Mutating a nanobody against a Bacillaceae DUF1499 protein

How does a binder grip a surface made largely of loops, where exposed backbone needs hydrogen-bond partners and small nonpolar patches lie among glutamines and glutamates? That was the problem posed by this site on a DUF1499 domain-containing protein from Bacillaceae.

The target sequence was: MSKSYHGVKDGQLAECPNSPNCVSTQTEKSDKQMQPLPFTGDLAETRRRLKQILNDMDRTSIEMETDTYIHAIVTTKLLRFKDDIEFYLDEQEGLVHFRSASRVGYSDLGVNRKRMENISELYQRRNEEEKA

The starting nanobody was: QVQLQESGGGLVQAGGSLRLSCAASGSVTSNNIMGWYRQAPGKQREFVAISLLRIENEAGSVKGRFTISRDNAKNTVYLQMNSLEPEDTAVYYCNVYKNSKRYWGQGTQVTVSA

The predicted pose of the binder on its target:
Amino acid sequence: MSKSYHGVKDGQLAECPNSPNCVSTQTEKSDKQMQPLPFTGDLAETRRRLKQILNDMDRTSIEMETDTYIHAIVTTKLLRFKDDIEFYLDEQEGLVHFRSASRVGYSDLGVNRKRMENISELYQRRNEEEKA
Amino acid sequence: QVQLQESGGGLVQAGGSLRLSCAASGSVTSNNIMGWYRQAPGKQREFVAISLLRIENEAGSVKGRFTISRDNAKNTVYLQMNSLEPEDTAVYYCNVYKNSKRYWGQGTQVTVSA
Repeated sequence: MSKSYHGVKDGQLAECPNSPNCVSTQTEKSDKQMQPLPFTGDLAETRRRLKQILNDMDRTSIEMETDTYIHAIVTTKLLRFKDDIEFYLDEQEGLVHFRSASRVGYSDLGVNRKRMENISELYQRRNEEEKA
Repeated sequence: QVQLQESGGGLVQAGGSLRLSCAASGSVTSNNIMGWYRQAPGKQREFVAISLLRIENEAGSVKGRFTISRDNAKNTVYLQMNSLEPEDTAVYYCNVYKNSKRYWGQGTQVTVSA
């Protein structure tokens, strides 16, 4: 398994491990791939909207934040495992990259993918509401 | 495989307008990110405008002057460029994100004369 890291190195979030408990917009592993999100506004506005979503999520805390990076930790309800959500806001591309991965265990029962699907859906809906 | 064909570039006087088009082949849908990037000589390629579903976003340097739009029936994305300035002179590239891979068009030259 590749060693994991948190953060951004050379414009990249960490690769996903082989275990089925990670999804990412920047993984080479096709079964773990997800599409990034466009910015909605400038860098600061996009970061603010992501933070609002994270702050509204149960058992979720923002651990680190820079202008271009957010790291949040989610404690799962059933088993109380910790999952890491990371966002990399690539201003040059106008894209939000992300990674969601469990710290322990082998299978996440699809939780990481579903979480990022839900976040992506909320992100798009809030954008539509603010423009209406 | 995705193929992209840009059109609509050319030479225009400052203050003028152009409309760029990018037709996508293959199975590109509104669920795929499409966008416009540009590269002036000696500079890095930079984000201009991007579209996913109902999200439409333009870079700050062009906001209010450029507008991205999309015709899903034609698999085509457009860039309406108004109030053009000489600083907008660049090769403009269409881009699609599909299956975690970026596809680029060949580019269309936009030249804005003073």

Every structure and effect here was computed rather than measured, by modelling complexes and comparing their interfaces. A script chose the mutations, and each design was compared with its parent sequence, the best up to that point. Numbering runs sequentially along each chain, not by an antibody scheme, and mutated positions always belong to the nanobody.

The first mutation was E56→D in CDR2, where the glutamate's backbone hydrogen-bonded to target K131. Predicted binding was essentially unchanged, and the parent sequence stayed. Aspartate kept the bond, which presumably depended little on side-chain length.

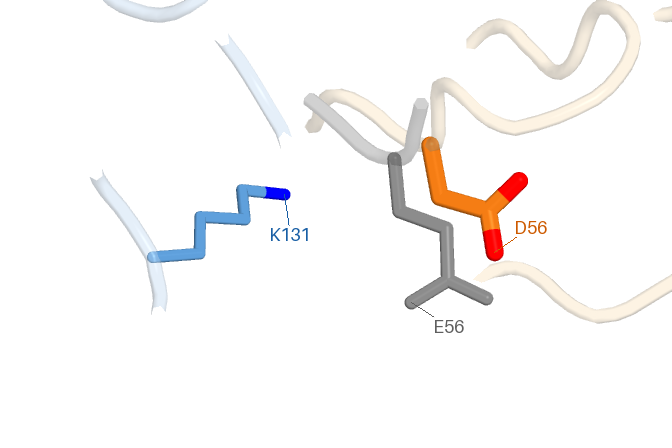
E56→D beside K131, with the old side chain gray, the new one orange and target residues blue. Each close-up shows one of several predicted models, with close polar atoms joined by dashes; only those that persist from model to model count as bonds in the text.

Next came N31→Y in CDR1 with L52→Y and N57→W in CDR2. The N31 backbone bonded to target Q35, L52 touched target P38, and N57 hydrogen-bonded to the backbone of target F39 and G41. The calculation strongly disfavored this design. Both tyrosines kept the old contacts, but W57 lay against the loop without bonding, and binder I33 lost hold of target Q35. The missing bonds may have contributed, though no mutation was isolated.

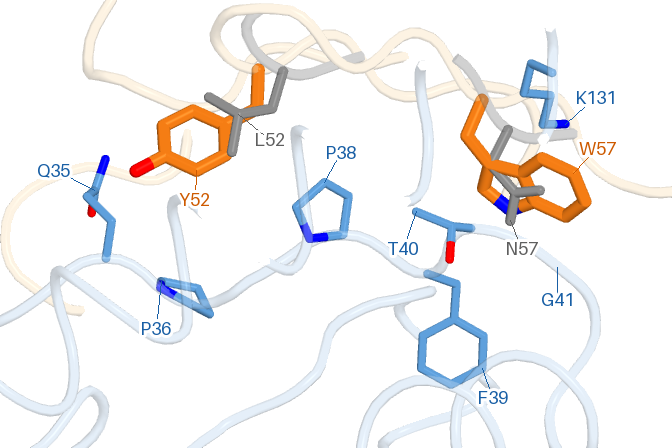
N57→W and L52→Y near target Q35, P38, F39, T40 and G41.

L53→Y, R54→F and E56→A altered a CDR2 stretch that grazed target Q124, formed a salt bridge with E128 and bonded to K131. Predicted binding hardly moved, and the mutations were dropped. F54 met target R126 while the salt bridge and the K131 bond disappeared, suggesting that both were replaceable.

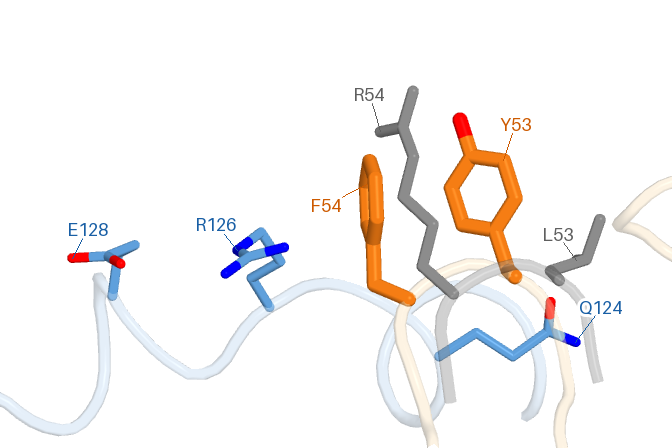
R54→F and L53→Y with target Q124, R126 and E128.

I33→T and I55→L replaced a CDR1 isoleucine resting on target Q35 and P36, and a CDR2 isoleucine nestled among target P38, T40, Y123 and Q124. The result was a predicted loss. T33 traded packing for hydrogen bonds, and L55 left target T40 for N127. The isoleucines probably fitted these surfaces better.

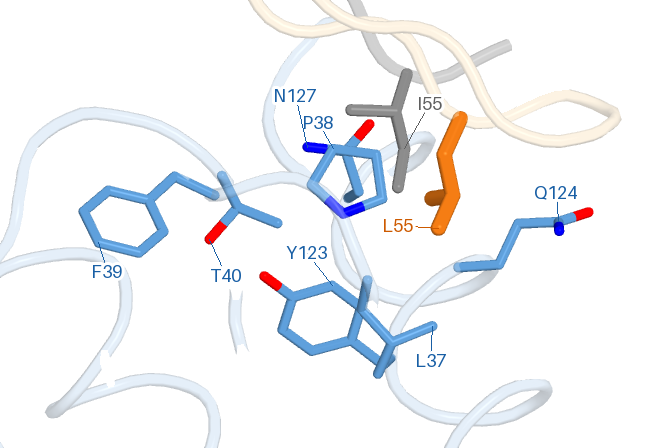
I55→L among target P38, T40, Y123, Q124 and N127.

N31→Y was then tried alone, at the position whose backbone bonded to target Q35. The calculation was indifferent, so asparagine stayed. Tyrosine preserved that bond, making it an unlikely sole cause of the second design's loss.

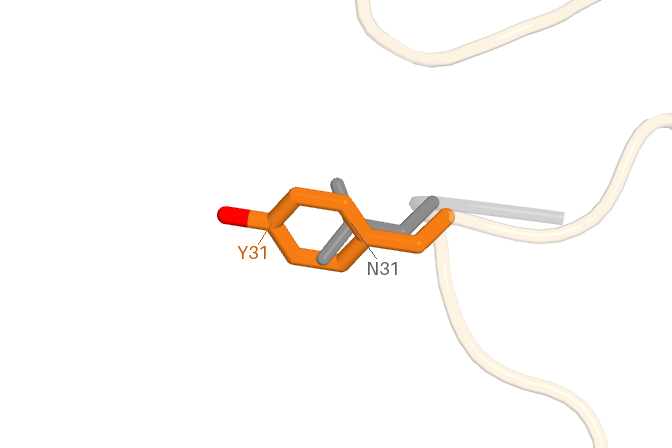
N31→Y, with no target residue close enough to be drawn.

Another design paired N31→Q with I33→R, changing the CDR1 residues that met target Q35 and P36. Predicted binding was sharply reduced. The nanobody adopted a different pose, with Q31 against target S30 and Q33, and R33 reaching target E93 and H97. A long, charged side chain may have been ill suited to the proline patch, despite finding a salt bridge elsewhere.

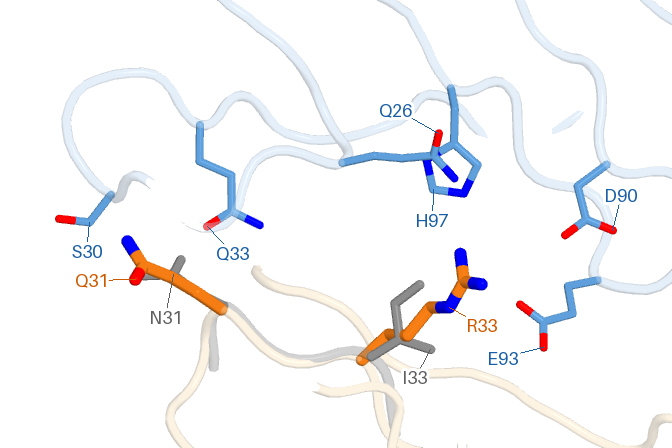
I33→R and N31→Q near target S30, Q33, E93 and H97, with the old binder laid onto the new pose.

I50→W, N57→G and S100→Y followed. I50 in CDR2 covered target P38, G94 and L95, N57 held the F39–G41 loop, and S100 in CDR3 bonded to target Q33. A large predicted loss resulted. W50 added hydrogen bonds and Y100 touched target Q33 and M34, but glycine nearly let go of the loop, and binder F47 lost its backbone bond to target Q92. The new contacts apparently could not replace those anchors.

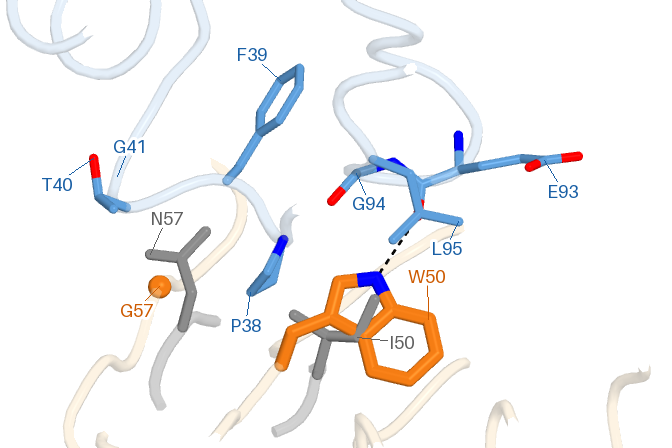
I50→W and N57→G against target P38–G41 and E93–L95.

I50→L, L52→I and S100→A changed two residues lying on target P38 and the serine bonded to target Q33. Together they were predicted to impair binding severely. L50 and I52 kept the same partners, alanine could not make serine's bond, and binder I33 lost its backbone bond to target Q35. These modest changes did not fully explain so large an effect.

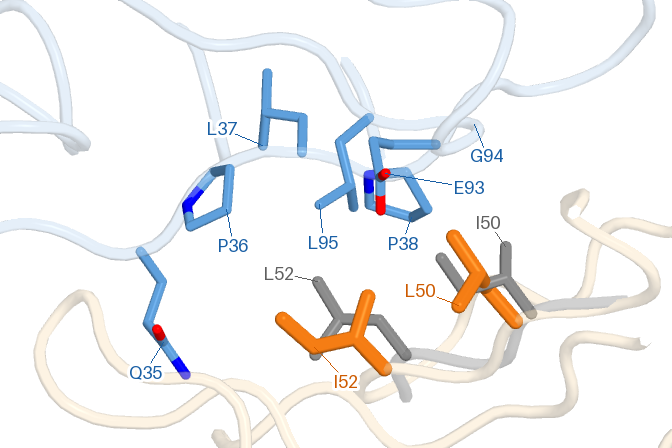
I50→L and L52→I around target P38, G94 and L95.

N31→F, I50→T and Y97→H involved the backbone link to target Q35, the isoleucine over P38, and a CDR3 tyrosine lying on target P36 and L95. Predicted binding stayed about level, and the parent sequence was retained. T50 made little contact, H97 shifted toward target Q35, and CDR2 lost polar links, including N57's bond to target F39. New contacts elsewhere, such as binder L52 with target Q124, may have compensated.

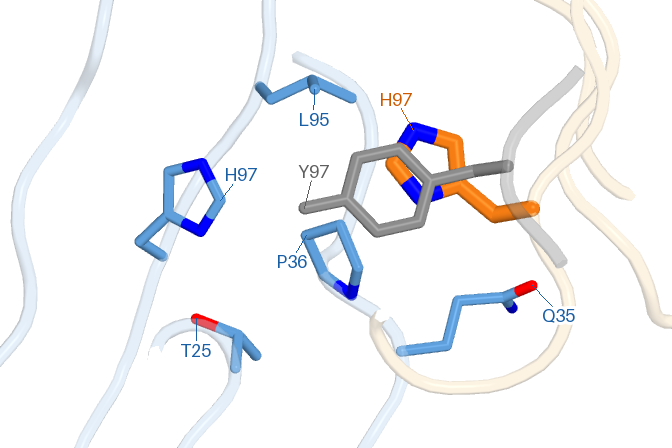
Y97→H near target Q35, P36 and L95.

In CDR2, L52→V, R54→H and N57→F replaced the partners of target P38, E128 and the F39–G41 loop, respectively. The calculation disfavored the combination. Each still touched its partner, but the salt bridge and the loop hydrogen bonds were gone. Covering the loop was perhaps no substitute for bonding to it.

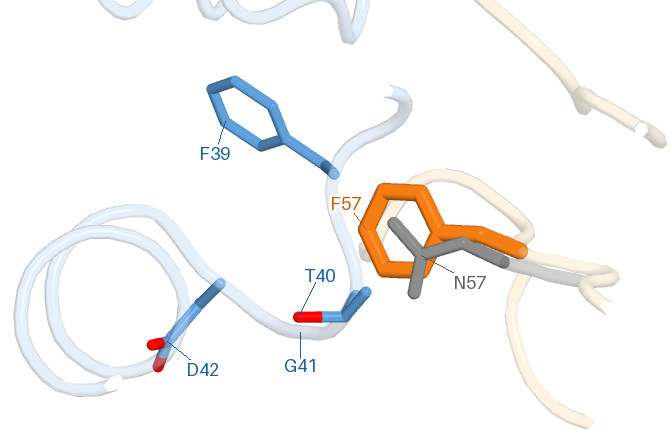
N57→F beside target F39, T40, G41 and D42.

N31→L was combined with N99→S and R102→H in CDR3. N31 had its backbone bond to target Q35, N99 brushed target Q33, and R102 formed a salt bridge with target E93. Predicted binding improved, and this design became the parent sequence. H102 both hydrogen-bonded to E93 and lay against it, while binder Y97 and S100 gained bonds to the backbone of target T25 and T27. A better seated CDR3 was a plausible reason, though no single mutation could be credited.

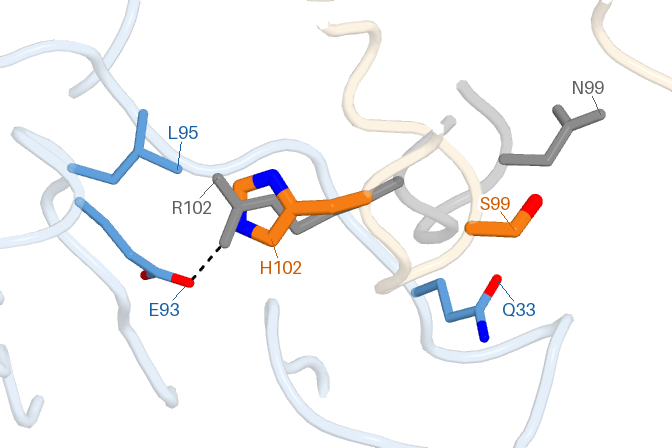
R102→H and N99→S with target Q33, E93 and L95.

N57→Y and Y97→D then replaced the asparagine bonded to target F39 and G41 and the ring covering target P36, L95 and H97. Predicted binding fell steeply. The complex could not be modelled reliably, so there were no new contacts to interpret. Losing the loop bonds or placing a charge beside nonpolar residues could each have been costly.

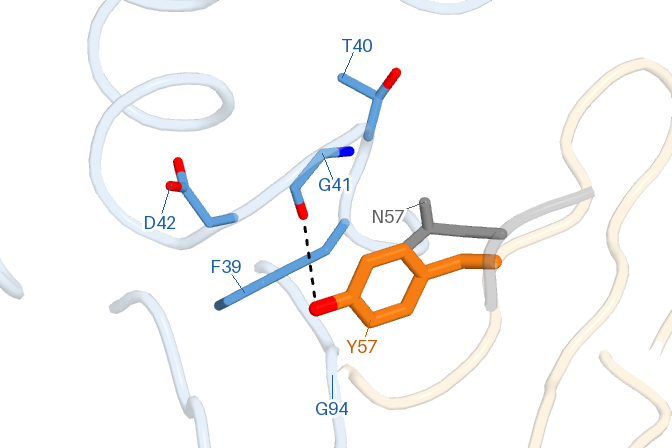
N57→Y near target F39, T40 and G41.

N32→D changed a CDR1 residue that only skimmed target Q35, and E56→D revisited the backbone contact with target K131. The pair gave a predicted gain and was carried forward. Both positions kept their contacts, binder R54 gained one with target Q124, and the recent bonds to target T25 and T27 disappeared. The contacts offered no clear explanation. Since E56→D had been neutral in the starting sequence, D32 or the combination may have mattered.

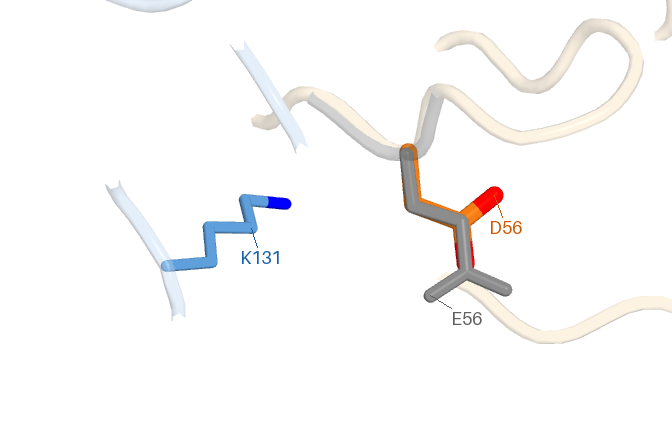
E56→D next to target K131.

L31→Q and I33→F altered the residue bonded through its backbone to target Q35 and the isoleucine now touching target Q35, P36 and L95. This design was heavily disfavored by the calculation. F33 reached further, to target L37 and P38, but binder I50 lost contact with P38 and G94. The larger ring may have crowded its neighbor off the surface.

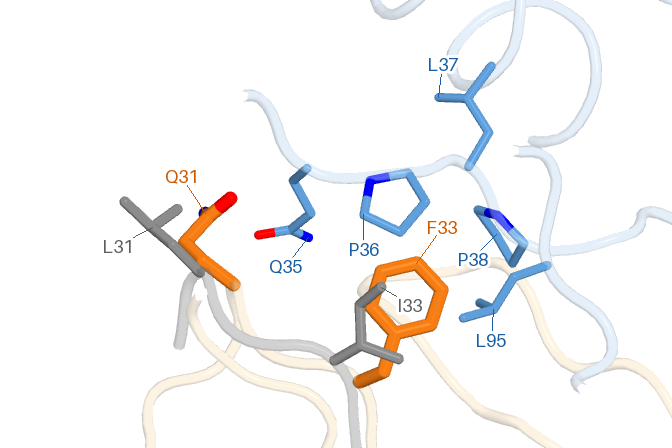
I33→F and L31→Q with target Q35–P38 and L95.

L52→Y returned on its own, replacing the leucine that leaned on target P38. It was predicted to improve binding and joined the parent sequence. Tyrosine kept P38 and also reached target Q35, probably because its broad ring spanned more of the loop. In hindsight, this cast suspicion on N57→W in the second design, although the parent sequence had differed.

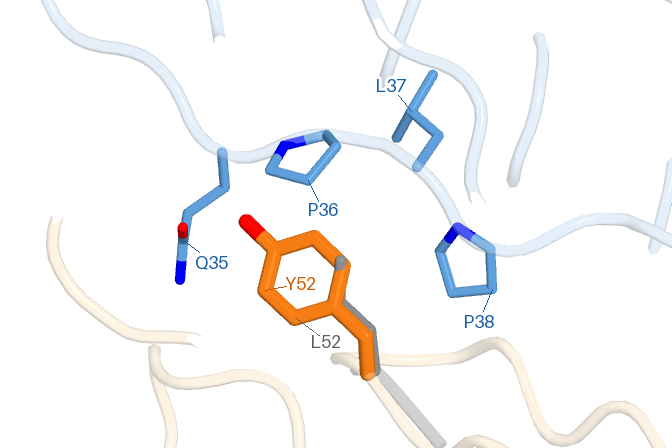
L52→Y beside target Q35, P36, L37 and P38.

L31→N and N57→H changed the residues bonded to target Q35 and to the backbone of target F39 and G41. There was no appreciable predicted change, and neither was kept. N31 preserved its backbone bond, and H57 still bonded to G41. Histidine's polar ring apparently did enough of asparagine's job.

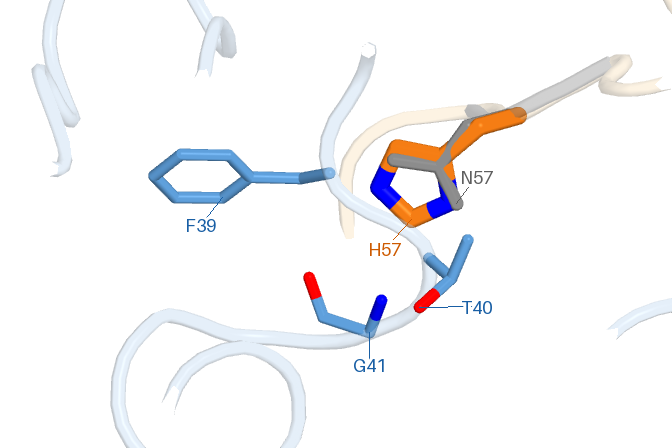
N57→H against target F39, T40 and G41.

The best design overall carried N31→L, N32→D, L52→Y, E56→D, N99→S and R102→H. Its predicted binding was greatly improved over the start, and its interface was modelled with confidence.

Its sequence was: QVQLQESGGGLVQAGGSLRLSCAASGSVTSLDIMGWYRQAPGKQREFVAISYLRIDNEAGSVKGRFTISRDNAKNTVYLQMNSLEPEDTAVYYCNVYKSSKHYWGQGTQVTVSA

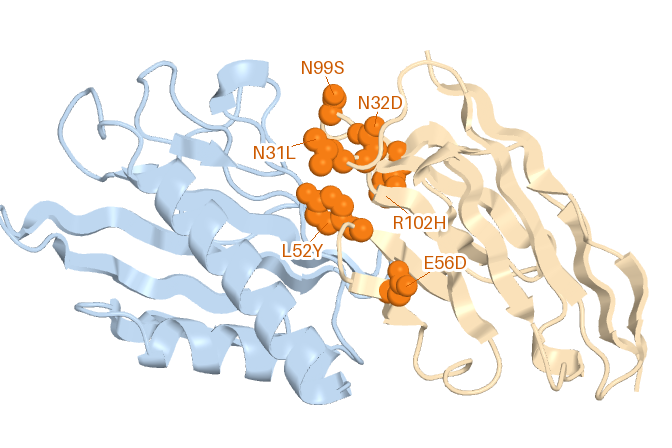
The final complex, with the target pale blue, the binder pale orange and side chains that differ from the start as orange spheres.

What, then, did this target want? The predictions favored nonpolar cover for target P36, P38 and L95, supplied by isoleucines at binder positions 33, 50 and 55 and tyrosines at 52 and 97. Only Y52 had its benefit isolated, and one design tolerated T50 with H97. Around that center, they favored a compact hydrogen-bonding side chain at 57, asparagine or histidine, for the target's F39–G41 backbone. H102, introduced with L31 and S99, met target E93, while binder framework residues Y37, R45 and F47 held the target's Q92–G94 segment. Binder positions 31 and 56 bonded through their backbones and accepted varied side chains, and D32 was favored alongside D56.

The calculations argued against threonine, arginine or phenylalanine at 33, glycine or a large aromatic at 57, and aspartate at 97. Tryptophan or leucine at 50, paired with loss of S100, also fared badly. All of these warnings came from combined mutations, but they shared a lesson: extra contacts often brought no predicted gain when existing packing or bonds to the target's backbone were lost with them.